The target is a helix-turn-helix transcriptional regulator from Bacillales.

Target sequence: MKNLNFINARKKKQLTQAELAKLLKFVSKATISNWETGYSKPRLEMALTVSEILDEDVAFLFGYNVQESCTKNLFLYTK

Starting nanobody (VHH), numbered sequentially along the chain: QVQLVETGGGLVQAGGSLRLSCAASGNVLRINLGGWYRQAPGKQRELVAAILRSGITAYADSVQGRFTISRDNAKNAVYLQMNSLTPEDTAVYFCNANIKLRGSRGSSDAYWGQGTQVTVSS

Computed backbone of the complex, before any changes:
């Protein structure tokens, strides 16, 4: 299933797949394409970087949900 | 209602330096992603450098170690220090920024400057 939220967010920022890959370092254009077609999705650490670049919540882009019921956000930065 | 204005372009001898400045004016709440692209005659636009609000930077391989991108959030400005210039750096340089407008809904949008010519003579 195509990830329309991610596709539209990238296009709203007027970034090509190749340009987004360059911003992420160690990510190929093909990997971005696989994320957009739904063949794969980024692990949470990479998804958080994409969230910063595209200025969209990681939940909106990739369906990750982070609860504030404990020190989960601190674990993301320390793990 | 937002303008990006580039300054600092011009003619310089090979080996020289230039500093490009890009200032956002208008109803700017913040700049999220800031960056510089360039386009030489007959070539496609290429990303030169980018900087996130967090301070993370990325550079094209051809400029790594010679160019430095920076930002001043209080002035809504992005800068490109260009050292050790060669004739291959000759291009129109465009400022690009993802800007969140005051009072707008949703995420930031992309804006582009008009471009500034950089010419490096041998």
């Amino acid at each position: 299933m195509k990830n329309l939220n991610f596709i539209n967010a990238r296009k709203k920022k007027q970034l090509t797949q190749a340009e987004l890959a360059k911003l992420l370092k160690f990510v190929s254009k093909a990997t971005i394409s696989n994320w957009e077609t739904g063949y794969s999705k980024p692990r949470l650490e990479m998804a958080l970087t994409v969230s910063e670049i595209l200025d969209e919540d990681v939940a909106f882009l990739f369906g990750y949900n982070v609860q504030e019921s404990c020190t989960k956000n601190l674990f993301l930065y320390t793990k | 209602q937002v303008q990006l204005v580039e300054t600092g372009g011009g003619l310089v001898q090979a080996g020289g330096s230039l500093r490009l400045s890009c200032a956002a004016s208008g109803n700017v709440l913040r700049i999220n992603l800031g960056g510089w692209y360039r386009q030489a005659p007959g070539k496609q636009r290429e990303l030169v450098a980018a900087i996130l609000r967090s301070g993370i930077t990325a550079y094209a391989d051809s400029v790594q170690g010679r160019f430095t991108i920076s930002r001043d959030n209080a002035k809504n400005a992005v800068y490109l220090q260009m050292n050790s210039l060669t004739p291959e750096d000759t291009a129109v340089y465009f400022c690009n920024a993802n800007i969140k407008l005051r009072g707008s809904r949703g995420s930031s949008d992309a804006y582009w400057g008009q471009g500034t010519q950089v010419t490096v003579s041998s």

All structures and outcomes below are computed, so the effects are likely but have not been verified by measurement.

## Variant 1: L33V and D109E

Mutating the starting nanobody at L33V in CDR1 and D109E in CDR3 has a strongly negative predicted effect. Originally, L33 lightly touches target L15, L23 and I53, while D109 forms a salt bridge with target K12. The variant cannot be placed reliably on the target, so its new contacts are unknown. Valine may fall short of the hydrophobic patch, and the longer glutamate may misplace the negative charge, but these possibilities cannot be separated here. The starting design remains the current lead.

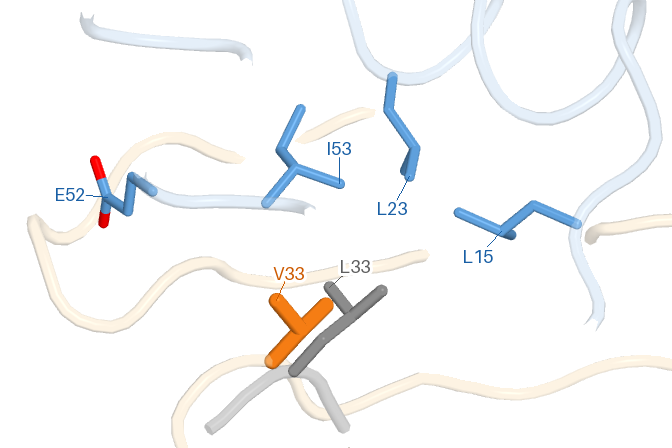
L33V near target L15, L23, E52 and I53, with the old side chain in gray, the new one in orange and target residues in blue. Only one of the repeated predictions is pictured each time, with dashes for its possible hydrogen bonds; the text follows the consensus of the predictions, so the two can differ.

## Variant 2: S54R and S108N

For S54R in CDR2 together with S108N in CDR3, the predicted effect is strongly negative. In the current lead, S54 hydrogen-bonds to target E52 through both its backbone and its side chain. S108 makes backbone hydrogen bonds to target K13 and D55, and its hydroxyl also bonds to D55. No dependable complex emerges for the variant. Although arginine would complement E52 in charge and asparagine can hydrogen-bond, either may be too large to reproduce the short-range geometry of serine. Neither mutation is kept.

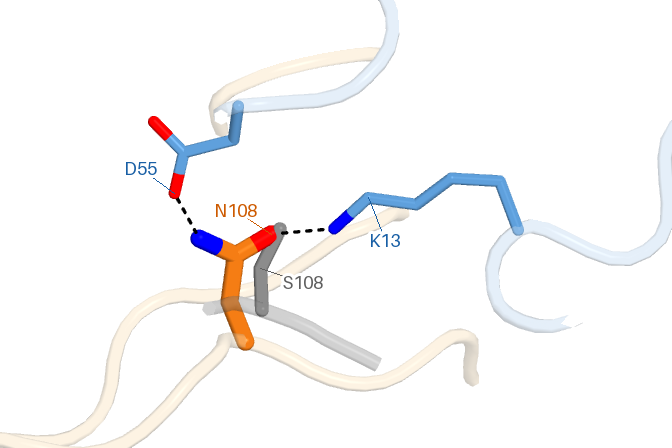
S108N shown with target K13 and D55.

## Variant 3: S108L

The single CDR3 mutation S108L gives a large negative predicted effect. Leucine lacks the hydroxyl that bonds to target D55, and the model finds no convincing binding arrangement. Because the backbone at this position also bonds to target K13 and D55, the loop lies close to the target surface. A bulky side chain probably pushes it away, which would cost backbone interactions as well. Serine is retained.

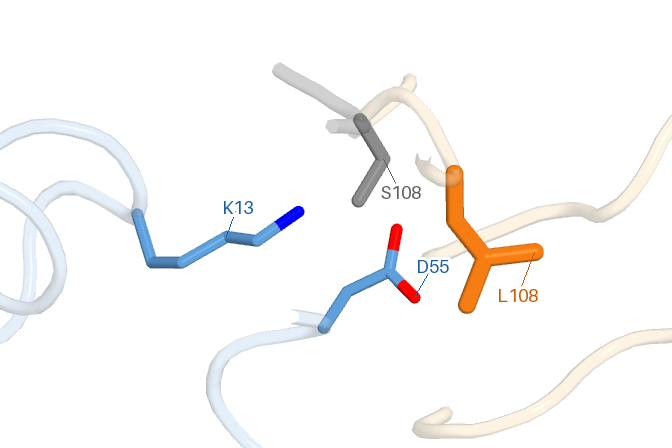
S108L shown with target K13 and D55.

## Variant 4: A58V

With A58V in CDR2, the predicted effect is positive. Both alanine and valine rest against target L23, and valine offers that leucine more nonpolar surface. Contacts also shift elsewhere. Binder R45 and N98 gain hydrogen bonds to the backbones of target Q14 and I53, respectively, and the backbone of binder R53 bonds to target E52. Meanwhile, binder L52 loses its packing on target I53, and binder D61 loses its salt bridge to target K22. The benefit may therefore come from a small resettling of the interface as much as from local packing. This variant becomes the current lead.

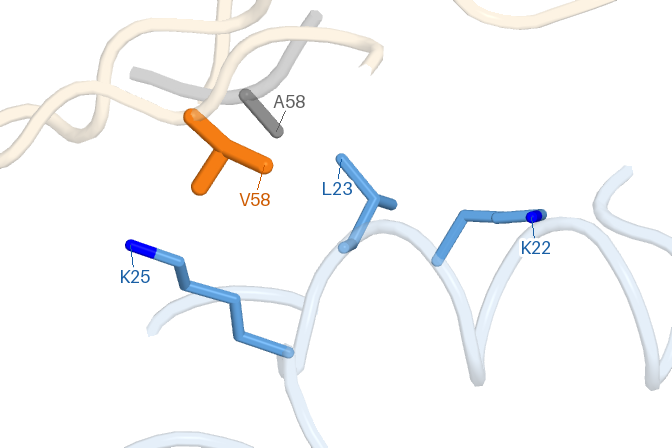
A58V shown with target K22, L23 and K25.

## Variant 5: I31M and I56R

Adding I31M in CDR1 and I56R in CDR2 has a positive predicted effect. Neither isoleucine has a persistent target contact. M31 has none either, and R56 only grazes target T49. Binder L52 regains its packing on target I53, while the backbone hydrogen bond from binder R53 to target E52 disappears. These modest changes do not clearly explain the gain, which cannot be assigned to either mutation alone. Both are carried forward with V58 in the new lead.

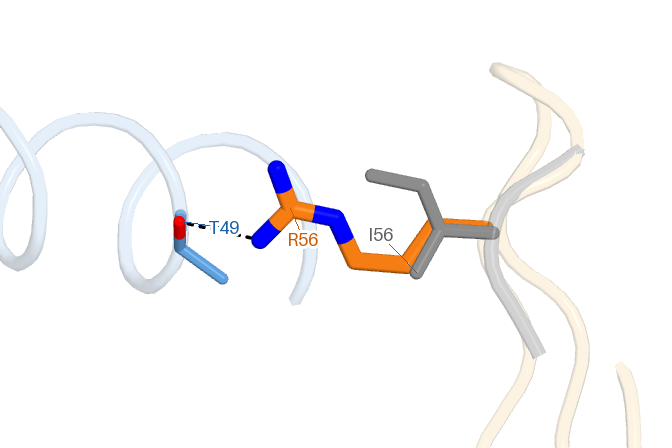
I56R shown with target T49.

## Variant 6: V58A

The CDR2 reversion V58A is predicted to be essentially neutral. In the current lead, V58 packs against target L23 and K25, whereas alanine reaches only L23. The backbone of binder A110 also loses a hydrogen bond to target Q14. In exchange, binder R56 settles against target T49 and binder D61 recovers its salt bridge with target K22. The advantage of valine thus seems to depend on the surrounding sequence, and with M31 and R56 present, either small nonpolar residue serves. The current lead keeps V58.

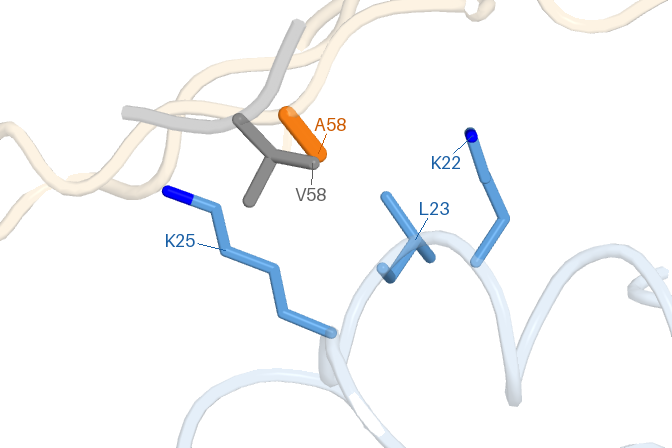
V58A shown with target K22, L23 and K25.

## Variant 7: G106W and S108Y

A strongly negative effect is predicted for the CDR3 pair G106W and S108Y. In the current lead, G106 makes only glancing contact with target K12, and S108 is hydrogen-bonded to target K13 and D55. The variant has no reliable docked position. Large aromatic rings probably crowd this closely fitted loop, and replacing glycine may also restrict its backbone. The result agrees with the earlier substitutions at position 108, so it says little about W106 by itself. Both mutations are discarded.

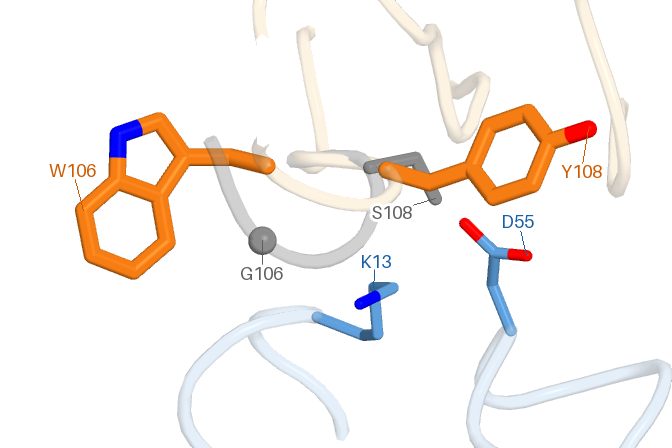
S108Y and G106W shown with target K13 and D55, with the variant laid onto the earlier design's pose.

## Variant 8: A50D

Introducing A50D in CDR2 produces a large negative predicted effect. The alanine methyl group just brushes target L23, and with aspartate the model no longer settles on a credible complex. A carboxylate next to this leucine would probably have to shed water without gaining a compensating partner. Even a position with very little contact can therefore be sensitive to the chemistry placed there. A50 is kept.

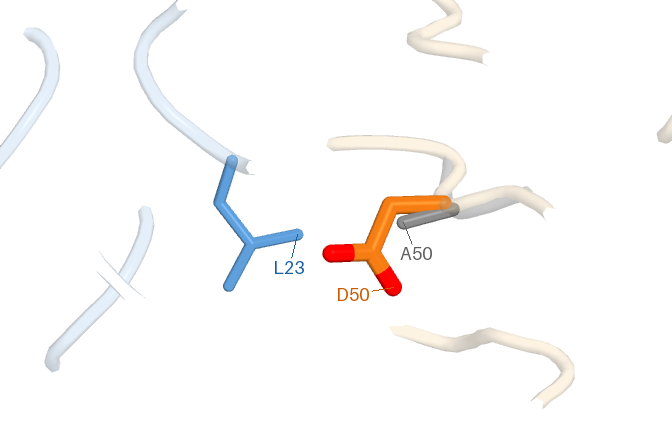
A50D shown with target L23, with the variant laid onto the earlier design's pose.

## Variant 9: N32Y

The predicted effect of N32Y, in CDR1, is strongly negative. Asparagine hydrogen-bonds to target D55 in the current lead, whereas tyrosine merely lies against it. The salt bridge from binder R30 to D55 is lost too, as are the hydrogen bonds from framework residues R45 and W112 to target Q14. The backbone of binder R53 gains a bond to target E52. The spread of the losses suggests that the ring shifts the nanobody enough to disturb distant contacts. The lead is unchanged.

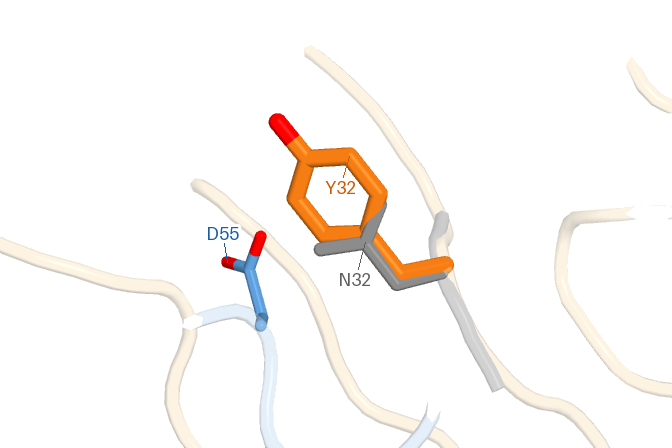
N32Y shown with target D55.

## Variant 10: L52E

For the CDR2 mutation L52E, the model predicts a strongly negative effect. The binder's leucine packs against target E52 and I53. The new glutamate still contacts both residues, but it brings its negative charge close to that of the target's E52. Electrostatic repulsion, together with a poorer match to the nonpolar I53, is the likely cause. Leucine stays in the current lead.

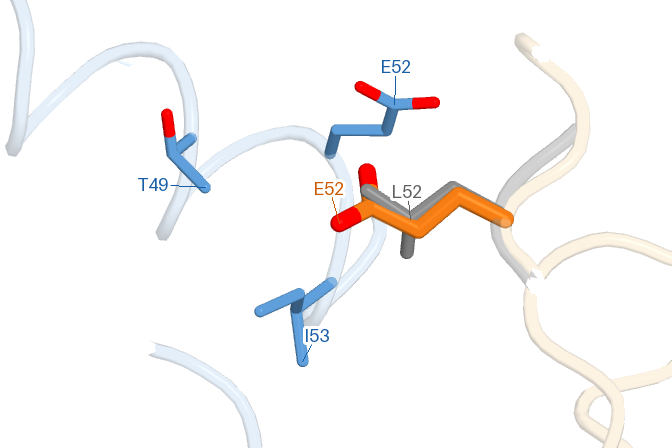
Binder L52E shown with target T49, E52 and I53.

## Variant 11: D109Y

D109Y, in CDR3, has a negative predicted effect. The salt bridge to target K12 disappears, and tyrosine finds no lasting contact in its place. Nearby, binder S107 loses its backbone hydrogen bond to K12 and its packing against target D55. Aspartate therefore appears both to pair with the lysine and to help hold the neighboring part of the loop in position. The mutation is not adopted.

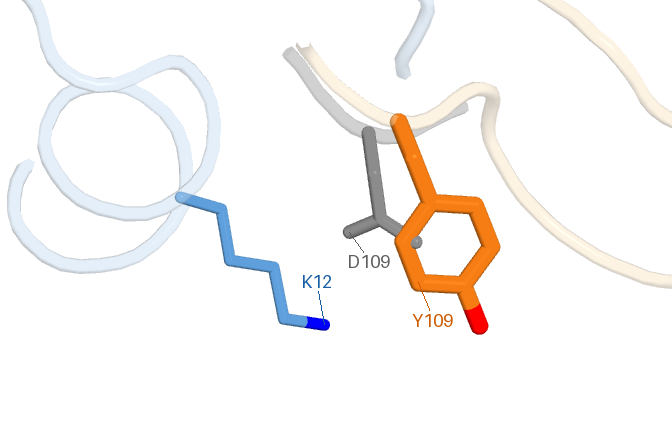
D109Y shown with target K12.

## Variant 12: K100R and D109E

When K100R and D109E are combined in CDR3, the predicted effect is negative. K100 has no stable target contact, and arginine there gains a salt bridge to target D55. E109, however, makes only marginal contact with target K12 and does not preserve the salt bridge made by aspartate. Backbone hydrogen bonds from binder S107 to K12 and from binder A110 to target Q14 are also lost. The resemblance to D109Y suggests that position 109 needs the right length as well as the right charge, although the separate effect of R100 is unknown. Neither mutation is carried forward.

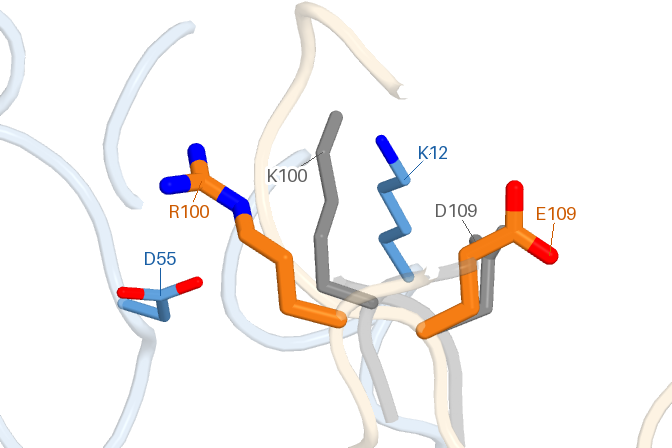
D109E and K100R shown with target K12 and D55.

## Variant 13: R30E and N98S

Pairing R30E in CDR1 with N98S in CDR3 yields a negative predicted effect. The charge reversal removes the salt bridge from R30 to target D55, leaving E30 without a regular partner. S98 still packs on target K13 but lacks the hydrogen bond that asparagine makes to the backbone of target I53. Binder N32 switches its hydrogen bond from D55 to the backbone of target E52. In addition, binder L33 loses its packing on target L23, and binder S107 loses a hydrogen bond to K13. The lost charge pairing is a plausible cause, but either mutation could contribute. The current lead stands.

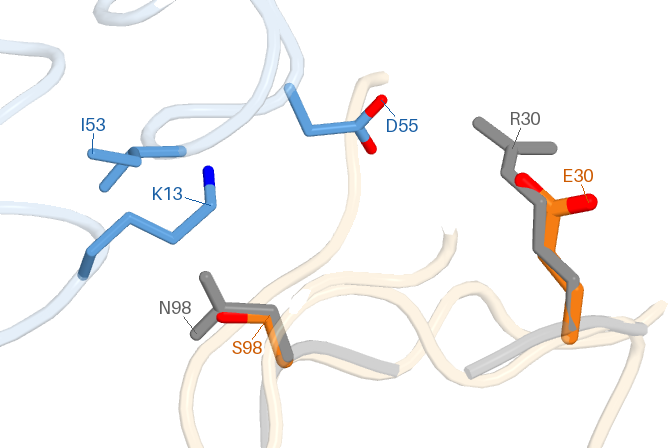
N98S and R30E shown with target K13, I53 and D55.

## Variant 14: N98H

The CDR3 mutation N98H on its own has a positive predicted effect. Like serine in the preceding variant, histidine keeps the packing against target K13 and gives up the hydrogen bond to the backbone of target I53. Binder N32 again moves its bond from target D55 to the backbone of target E52. These shared changes are thus unlikely to account by themselves for the earlier decline. The imidazole ring may fit the aliphatic part of K13 better than a smaller side chain, though the contacts do not establish this. H98 joins M31, R56 and V58 in the current lead.

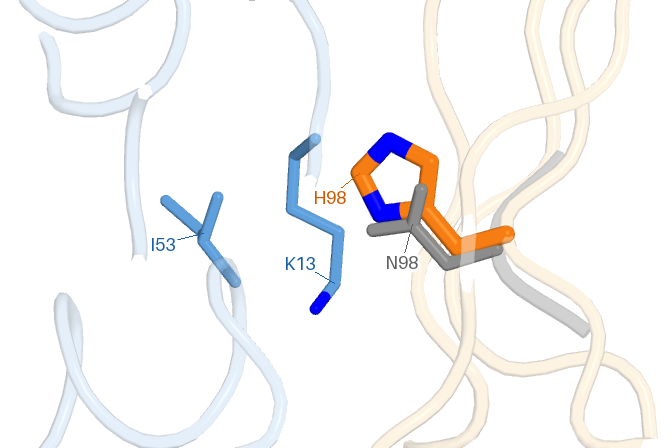
N98H shown with target K13 and I53.

## Variant 15: N32Y and D109P

With N32Y in CDR1 and D109P in CDR3, the predicted effect is large and negative. In the current lead, N32 bonds to the backbone of target E52 and packs on target D55. Tyrosine instead hydrogen-bonds to target K13 and D55 and packs against E52, I53 and D55. Proline gives up the salt bridge to target K12 and only skims K12, K13 and Q14.

Elsewhere, binder L33 gains packing on target I53, while binder V58 and D61 engage target K22. However, binder R30 loses its salt bridge to D55, and binder L52 and S54 lose their packing and hydrogen bond, respectively, with target E52. As before, tyrosine at position 32 appears to displace established interactions, and its extra contacts do not rescue this pair of mutations. Both are rejected.

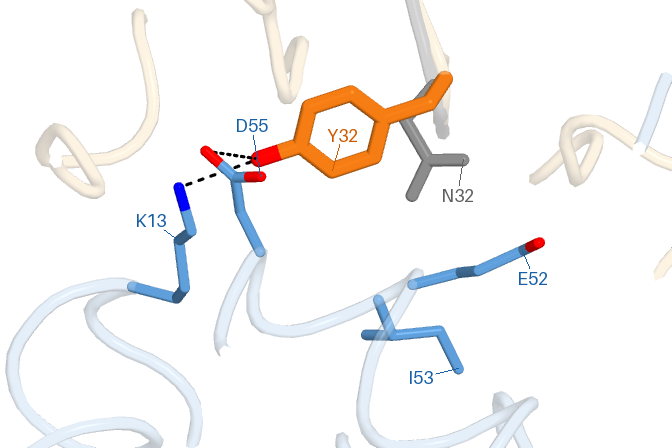
N32Y shown with target K13, E52, I53 and D55, with the old binder laid onto the new pose.

## Variant 16: S54E

The model predicts a strongly negative effect for S54E in CDR2. The serine's hydrogen bond to target E52 gives way to a close approach between like charges. Binder L52 loses its packing on target I53, and the hydrogen bond from binder N32 returns from the E52 backbone to target D55. Repulsion probably loosens this part of CDR2. Since the variant containing S54R also fares poorly, a small neutral hydrogen-bond donor looks the safest choice, and S54 is retained.

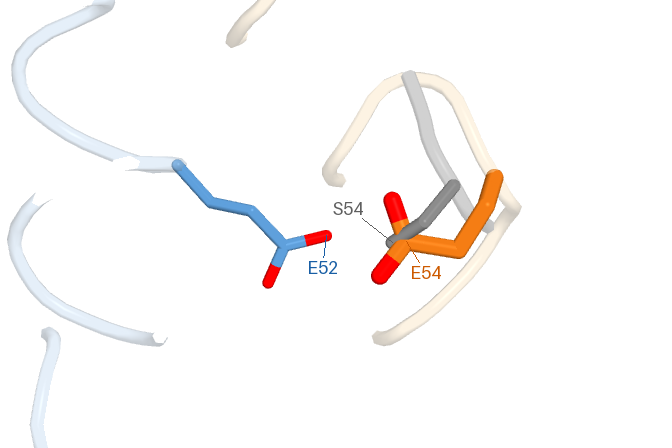
S54E shown with target E52.

## Variant 17: L52V

Shortening a CDR2 side chain with L52V has a strongly negative predicted effect. Leucine packs against target E52 and I53, but with valine no trustworthy complex is obtained. Valine is shorter and branches next to the backbone, so it may fail to reach this surface or may alter the loop. Together with L52E, this suggests that both the shape and the nonpolar character of leucine matter. The mutation is not kept.

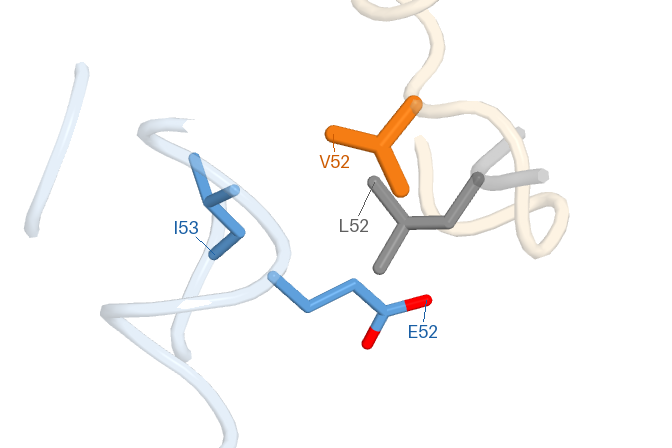
Binder L52V shown with target E52 and I53.

## Final design

The best design overall is variant 14, which carries I31M, I56R, A58V and N98H. Its predicted improvement over the starting nanobody is large, and its interface is modelled with confidence.

Final sequence: QVQLVETGGGLVQAGGSLRLSCAASGNVLRMNLGGWYRQAPGKQRELVAAILRSGRTVYADSVQGRFTISRDNAKNAVYLQMNSLTPEDTAVYFCNAHIKLRGSRGSSDAYWGQGTQVTVSS

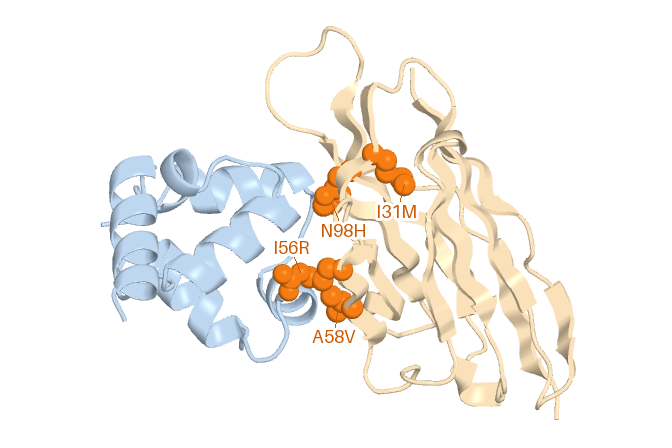
The final complex, with the target in pale blue, the binder in pale orange and the side chains that differ from the start as orange spheres.

## What the predictions favor

The predictions favor a closely fitted, polar CDR3 against target K12, K13, Q14, D55 and E56. Binder S107 and S108 supply backbone and side-chain hydrogen bonds, with small size appearing important at 108. Aspartate is preferred at 109 for the salt bridge to K12, and histidine at 98 for packing on K13. Binder A110, R45 and W112 hold Q14, while framework Y37 and R45 engage target E19.

Around target E52, I53 and D55, the preferred binder residues are leucine at 52, a small hydrogen-bond donor such as serine at 54, and a compact polar residue such as asparagine at 32. A positive charge at 30 probably helps by pairing with D55. Target L23 is best matched by nonpolar side chains, here binder L33, L47, A50 and either valine or alanine at 58. M31 and R56 are supported only as a pair.

The predictions disfavor acidic residues near target E52 or L23, bulky side chains at binder positions 32 and 108, shortening binder L52, and replacing D109, even with glutamate. The modelled gains come from changes that leave the CDR3 hydrogen bonds and the K12 salt bridge in place.